The target is an Inovirus Gp2 family protein from bacteria.

Target sequence: MYTESNVKLSCNALWQKCVLATLYRAAATHPEIKLLQFKLIPGQGINKAIPSLMADFTGELHRLISEYLQCKRRKDQSVEPTPLYYLWSREAVANDTTPYLMVLLLNNDVWCKSREVVVLRNLIEQAWGKVLGEDNSITHLVVYPEVLSLVFDAANTYNAEPGVLEQTARAYIESHATIERHLGCSDF

Starting nanobody sequence: DVQLVESGGGLVQPGGSLRLSCAASGFTFSDYFMGWFRQAPGKEREFIGSIGPRGNVTFYAVSEKGRFTISRDNSKNTLYLQMNSLRPEDTAVYYCAASKDLFFSGNVYWGQGTLVTVSS

Predicted complex (target, then binder):
């Protein structure tokens, strides 16, 4: 189940395959995909092993999302739990303030409303706080970009023309290709 | 100096169309993701859509399904937004933006905006 890589020489090739495979799995699962990006800052003095840190975070986040959806399903019946699809990267030369760049690939039917996005951000912060050691002051350690999320229709032609997933993967990789990175993606 | 200058805004009736342009200078246009944002009075700035450096991939906010089309011409350093079936709710100042990042994080260059008013 190892999804983290330190392989310098094949980084872009492995990264391209990892990103594309993750997009294909999300597209097979969700008719409309929300790509949500954020940064996770480890904080001063964190010495946790790098491989386990992101595995612990993604595991905890998936647990929190699943619990939320389970509660919502009893009230709505239209909401189903789904696998958590993700990508992350971090600069290979890093210190304890160097962020993890995180992207989730979510079912937009579940997470399209602003109320639901607020819930999701709270779950992300809870998961990161738990992994870092339950610090209430961790809100500043999760940073969101100007474009919080992108949405495309994997099942219809709106944003899912032939080759759109490949082009999206390429665009994502080009955004991150300026320096050497450690990489991770969800297992299949 | 980096400059992004939007044009093409104005008054249009509901159901009408407008084409916005953004003339870019001061950077290598073909290296950048280009995007359109808008800000209605009293509201937060809203993402509309973006287009990759080569112009072969586009992303749209869900709210703009099928009414708006983003394109670019790298030979003219120009970004375009074609808006069709305009509604009063589309009234806003429209901004052009440039970033090397797909999600427009880090250093983002902004235009000064062009006003679009949709009313009878």
């Amino acid at each position: 189940m190892y999804t983290e890589s330190n392989v310098k020489l094949s980084c872009n090739a492995l990264w391209q395959k990892c990103v594309l495979a993750t997009l294909y799995r999300a597209a097979a699962t969700h008719p409309e995909i929300k790509l949500l990006q954020f940064k996770l800052i480890p904080g001063q003095g964190i010495n946790k092993a790098i491989p386990s840190l992101m595995a612990d975070f993604t595991g905890e986040l998936h647990r929190l999302i699943s619990e939320y959806l389970q509660c919502k399903r009893r009230k709505d019946q239209s909401v189903e739990p789904t696998p958590l699809y993700y990508l992350w990267s971090r600069e290979a030369v890093a210190n304890d303030t160097t962020p993890y760049l995180m992207v989730l690939l979510l079912n937009n039917d579940v997470w399209c409303k602003s109320r639901e996005v607020v819930v999701l951000r709270n779950l992300i912060e809870q998961a990161w706080g738990k992994v870092l050691g339950e610090d209430n002051s961790i809100t500043h350690l999760v940073v969101y970009p100007e474009v919080l999320s992108l949405v495309f229709d994997a099942a219809n032609t709106y944003n899912a023309e032939p080759g759109v997933l490949e082009q999206t993967a390429r665009a994502y990789i080009e955004s991150h290709a300026t320096i050497e990175r450690h990489l991770g993606c969800s297992d299949f | 100096d980096v400059q992004l200058v939007e044009s093409g805004g104005g008054l249009v009736q509901p159901g009408g169309s407008l084409r916005l342009s953004c003339a870019a200078s001061g950077f290598t246009f073909s290296d950048y993701f280009m995007g359109w944002f808008r800000q209605a009075p009293g509201k937060e700035r809203e993402f509309i859509g973006s287009i990759g450096p080569r112009g072969n991939v586009t992303f749209y906010a869900v709210s703009e399904k099928g009414r708006f089309t983003i394109s670019r011409d790298n030979s003219k350093n120009t970004l375009y937004l074609q808006m069709n079936s305009l509604r009063p709710e589309d009234t806003a100042v429209y901004y052009c933006a440039a970033s090397k990042d797909l999600f427009f994080s880090g250093n983002v260059y902004w235009g000064q905006g062009t006003l679009v008013t949709v009313s009878s």

Every structure here is computed rather than measured, and every change in binding is a model's prediction.

## Variant 1

We begin with V to N at position 57 and F to Y at position 103, numbering sequentially along the nanobody. Its predicted grip on the target loosens. In the starting design, our reference, V57 in CDR2 rests against target Q167, while F103 in CDR3 lies against target L35, Q37, P145 and L150. Both replacements add polarity, but the variant cannot be placed reliably and we cannot separate their effects. We keep neither.

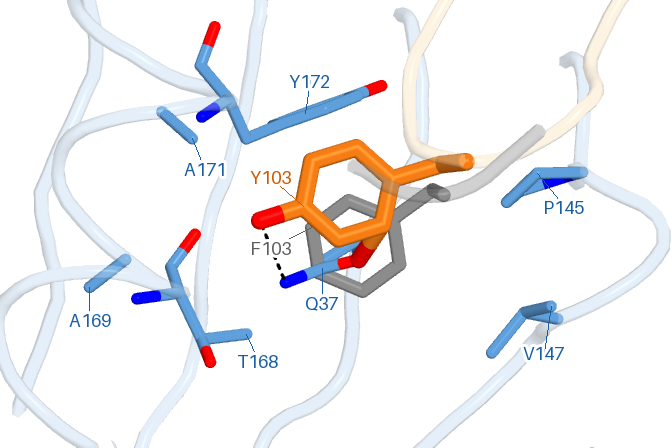
F to Y at position 103, old side chain gray and new orange, with target residues including Q37, P145 and V147 in blue. In every panel, a dashed line is a polar contact in that particular model; the text counts only contacts that most of the models share.

## Variant 2

Next comes F to Y at position 59, in CDR2. Seemingly, the computed affinity is higher than the reference's. Phenylalanine touches target L150 and T168. Tyrosine keeps L150, reaches target F152 and hydrogen-bonds to T168. That pairing of ring and hydroxyl apparently outweighs CDR3's lost contacts with target P145 and the V147 backbone. This becomes the reference.

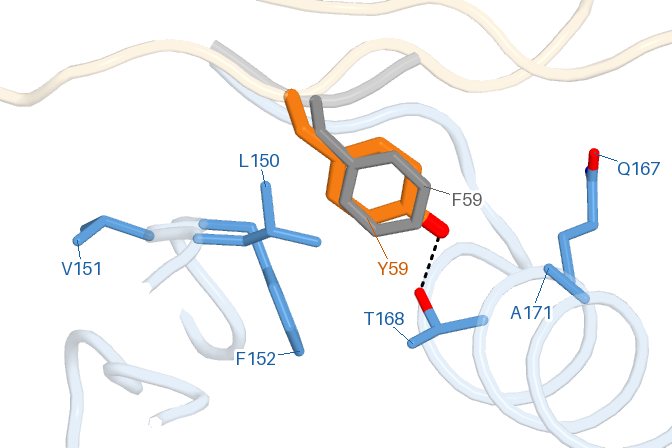
F to Y at position 59, with target L150, F152 and T168.

## Variant 3

With F to D at position 33, the binder is predicted to bind far less avidly. In CDR1, F33 leans on A171 in a target helix. The variant has no dependable pose, but a short, charged side chain is probably a poor partner for that methyl group. F33 stays.

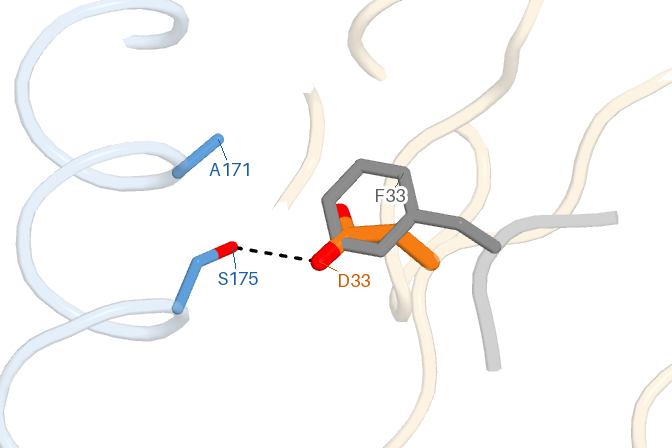
F to D at position 33, with target A171 and S175.

## Variant 4

Under F to V at position 33 and Y to A at position 59, the modelled interface becomes much weaker. We remove the ring against target A171 along with the ring against target L150 and F152. The smaller side chains presumably cover too little, though their placement is uncertain and neither can be blamed alone. The reference stands.

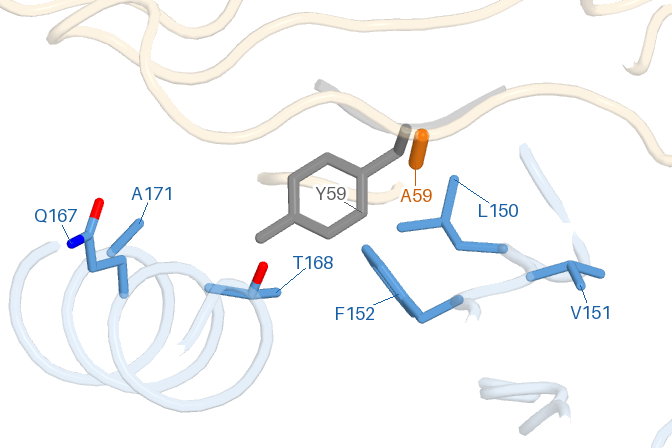
Y to A at position 59, with target L150, F152 and T168.

## Variant 5

Now take Y to N at position 59. The predicted grip loosens. Asparagine still touches target L150 but loses F152 and the hydrogen bond to T168. CDR3 regains its contacts with target P145 and V147, yet that does not compensate. A polar group without the ring's reach seems insufficient, so we keep tyrosine.

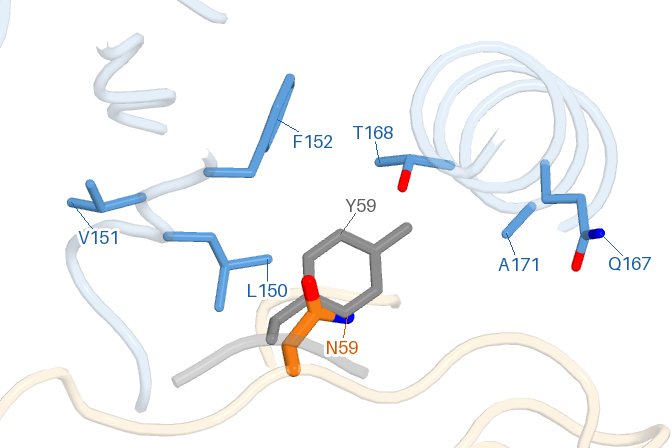
Y to N at position 59, with target L150, F152 and T168.

## Variant 6

Here is F to Y at position 103 alone. The computed affinity appears far lower than the reference's. The binder's F103 sits against the target's L35, Q37, V103 and L150, a mostly nonpolar patch. Burying a hydroxyl there may be costly, although we have no trustworthy pose to check that against. The replacement is dropped.

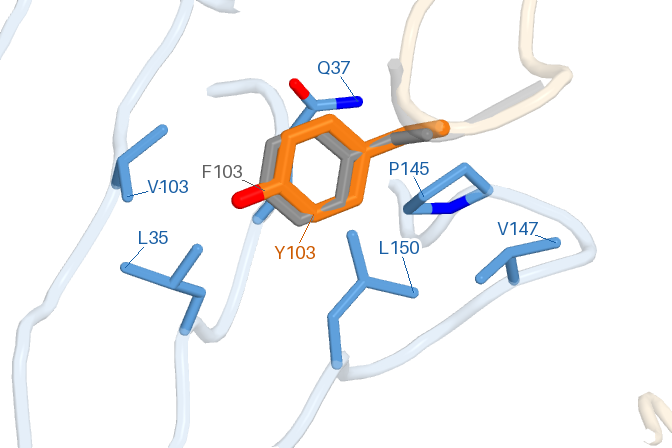
F to Y at position 103, with target L35, Q37, V103 and L150.

## Variant 7

With F to I at position 103, the model suggests the binder may well bind far less avidly. The new contacts are unresolved. Since isoleucine is also hydrophobic, we can infer that the patch around target L35 and L150 cares about shape, preferring a broad, flat ring to a short, branched chain. The reference is unchanged.

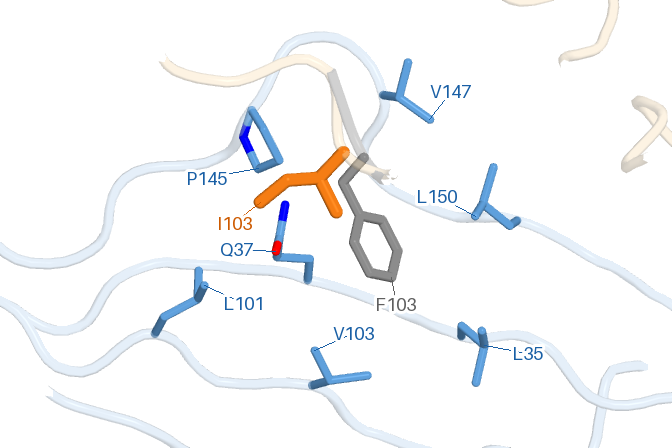
F to I at position 103, laid onto the earlier pose, with target L35, Q37 and L150.

## Variant 8

Under R to S at position 54, Y to F at position 59 and D to N at position 101, the interface is expected to become stronger. R54 lies near target R170, a like charge; serine removes that pairing and hydrogen-bonds to target Q167. F59 still touches target L150, F152 and T168, without the hydrogen bond. Residue 101 only grazes target S175, before and after. Relieved repulsion could contribute, but no replacement is isolated. All three enter the reference.

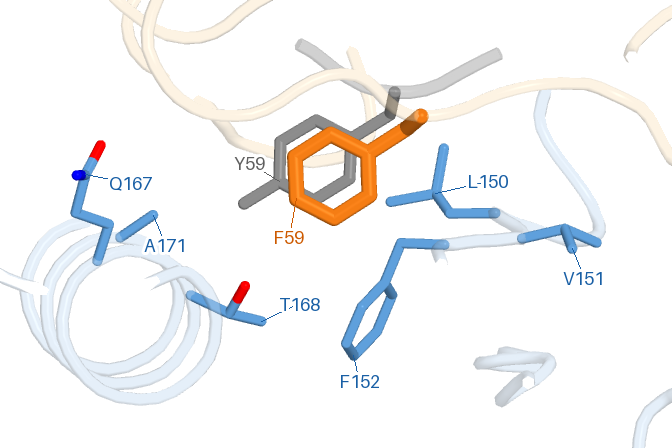
Y to F at position 59, with target L150, F152 and T168.

## Variant 9

We now combine G to T at position 55 with F to Y at position 59. The predicted grip tightens. Where glycine makes no lasting contact, threonine nestles against target Q167 and hydrogen-bonds to it. Tyrosine restores the bond to target T168. CDR2 thus engages neighboring polar residues on the helix, which plausibly explains the gain. This is our new reference.

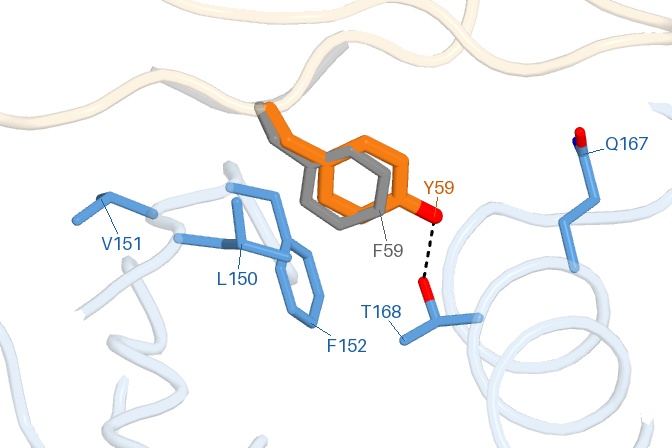
F to Y at position 59, with target F152, Q167 and T168.

## Variant 10

Consider Y to F at position 59 with N to D at position 101. Seemingly, the modelled affinity is far lower than the reference's. F59 gains target A171 but loses the bond to T168, while residue 101 goes from brushing target S175 to bonding with Q37. The whole binder shifts, making some new contacts but separating T55 from target Q167 and V57 from target V164. Those losses may dominate, though the contacts do not fully explain so large a drop. We keep the reference.

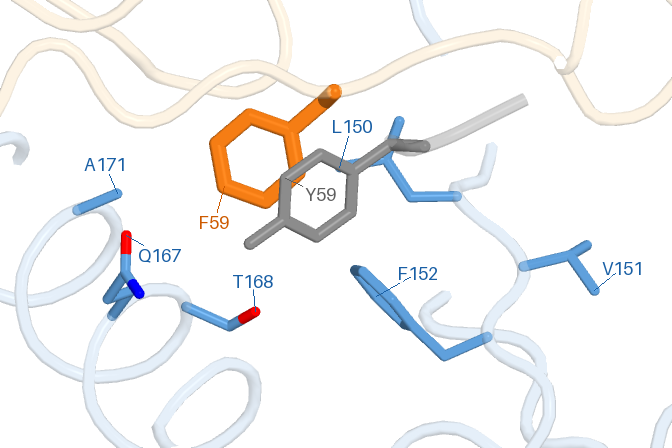
Y to F at position 59, with target L150, T168 and A171.

## Variant 11

With T to H at position 55, K to Y at position 100 and L to F at position 102, the binder is expected to bind much less avidly. In the reference, T55 holds target Q167 and K100 skims target S175. L102 fits among target L150, A171 and Y172, its backbone bonding to S175. Rings might crowd these sites, but no reliable pose tells us which matters. None is retained.

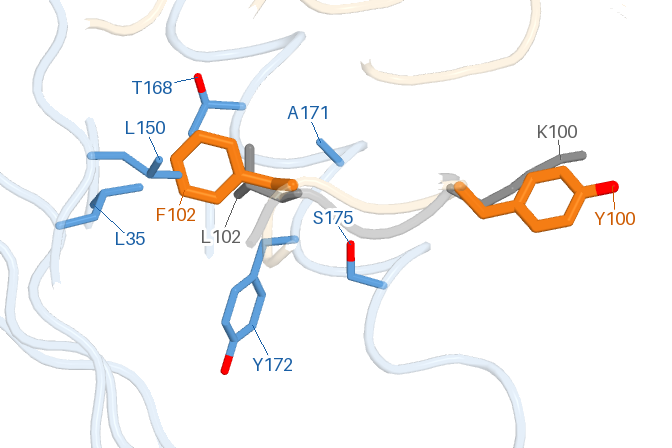
L to F at position 102 and K to Y at position 100, laid onto the earlier pose, with target L150, Y172 and S175.

## Variant 12

Under N to E at position 101 and L to D at position 102, the predicted interface becomes far weaker. N101 has little contact to lose, whereas L102 occupies the hydrophobic site between target L150 and Y172. Putting a charge there is a likely cost, but the replacements come together and the pose is uncertain. We discard both.

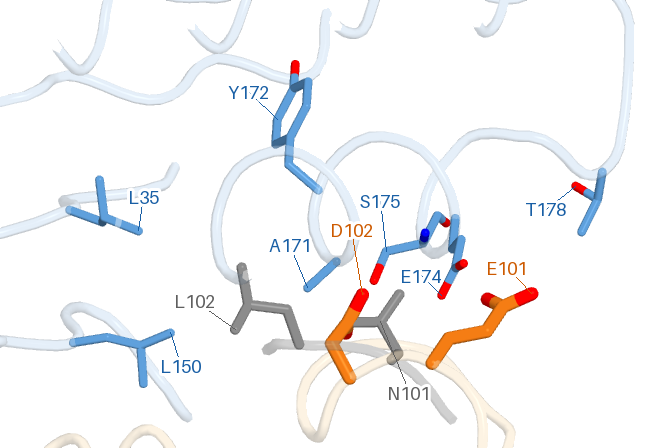
L to D at position 102 and N to E at position 101, laid onto the earlier pose, with target L150, Y172 and E174.

## Variant 13

Next are S to G at position 54 and N to D at position 101. The computed grip neither tightens nor loosens appreciably. Glycine gives up only glancing contacts with target Q167 and R170, and aspartate grazes target S175 just as asparagine does. This suggests D101 alone does not account for variant 10. The reference stays.

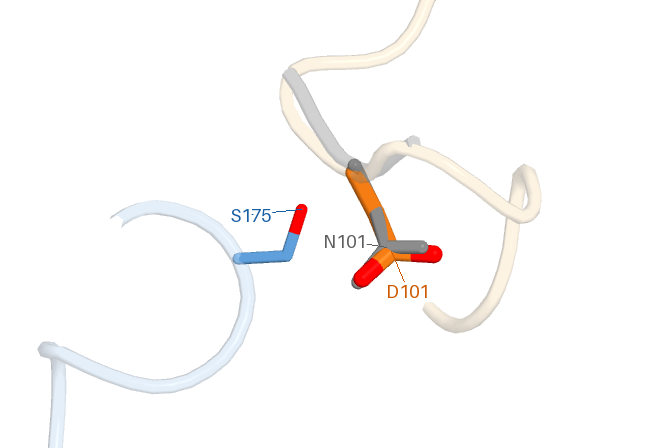
N to D at position 101, with target S175.

## Variant 14

Within CDR3, take L to I at position 102, F to I at position 103 and F to Y at position 104. The predicted affinity looks far lower than the reference's, and the variant cannot be placed with confidence. F104 scarcely meets target V147, but L102 and F103 both press on target L150. Isoleucine at 103 already fares badly alone, so we learn little about its neighbors. Nothing carries forward.

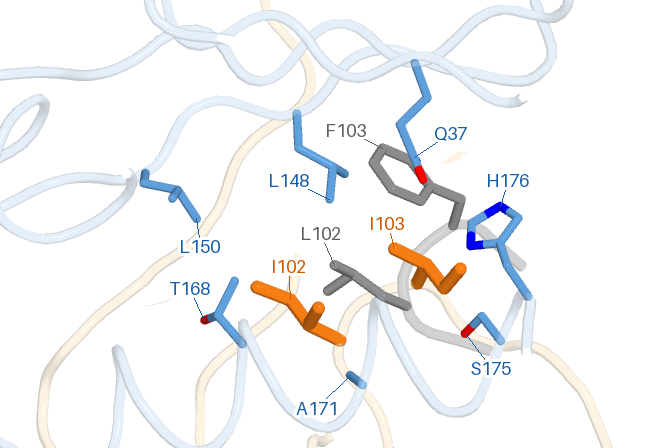
F to I at position 103 and L to I at position 102, with target Q37, L150 and A171.

## Variant 15

With S to R at position 54 and F to W at position 103, the binder may well bind more avidly, according to the prediction. Arginine trades serine's faint contacts for a salt bridge with target E174. Tryptophan preserves the packing against the target's L35, Q37, V103 and L150 and adds a hydrogen bond to H176. Its ring NH may be better placed than tyrosine's hydroxyl, although either replacement could supply the gain. We keep both.

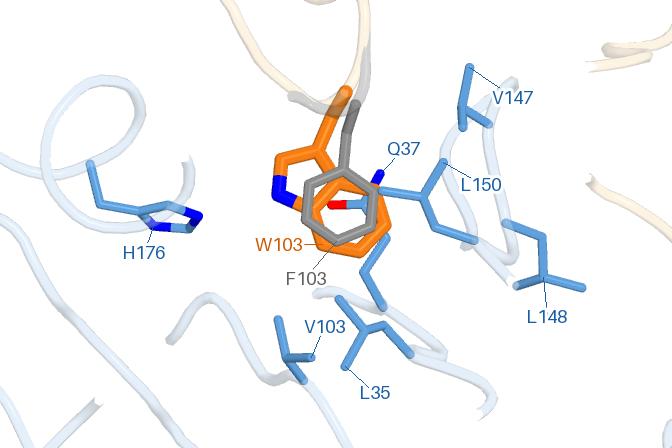
F to W at position 103, with target L35, Q37, L150 and H176.

## What the target wants

Variant 15 is the best overall, with predicted binding far stronger than the start's. It differs by T55, Y59, N101 and W103, with position 54 back at arginine.

Final sequence: DVQLVESGGGLVQPGGSLRLSCAASGFTFSDYFMGWFRQAPGKEREFIGSIGPRTNVTYYAVSEKGRFTISRDNSKNTLYLQMNSLRPEDTAVYYCAASKNLWFSGNVYWGQGTLVTVSS

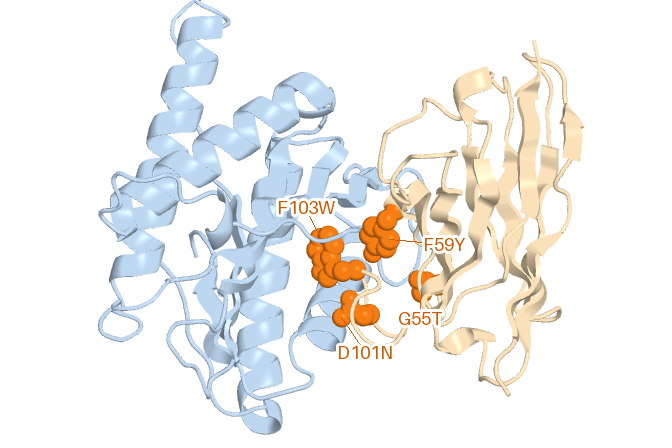
The final complex, target pale blue and binder pale orange, with side chains that differ from the start as orange spheres.

The predictions favor a hydrophobic core around target L150, edged with hydrogen bonds. On the binder, that means tyrosine at 59 to reach target F152 and T168, leucine at 102, and tryptophan or phenylalanine at 103. F33 covers target A171, while framework F37 and F47, never varied, cover target V147.

At the rim, the favored combination has T55 against target Q167 and R54 paired with target E174, though positions 54 and 101 accept several side chains. The predictions argue against aspartate at 33, short side chains at 59, and tyrosine or isoleucine at 103. They also discourage replacing L102, although that evidence comes only from combined replacements.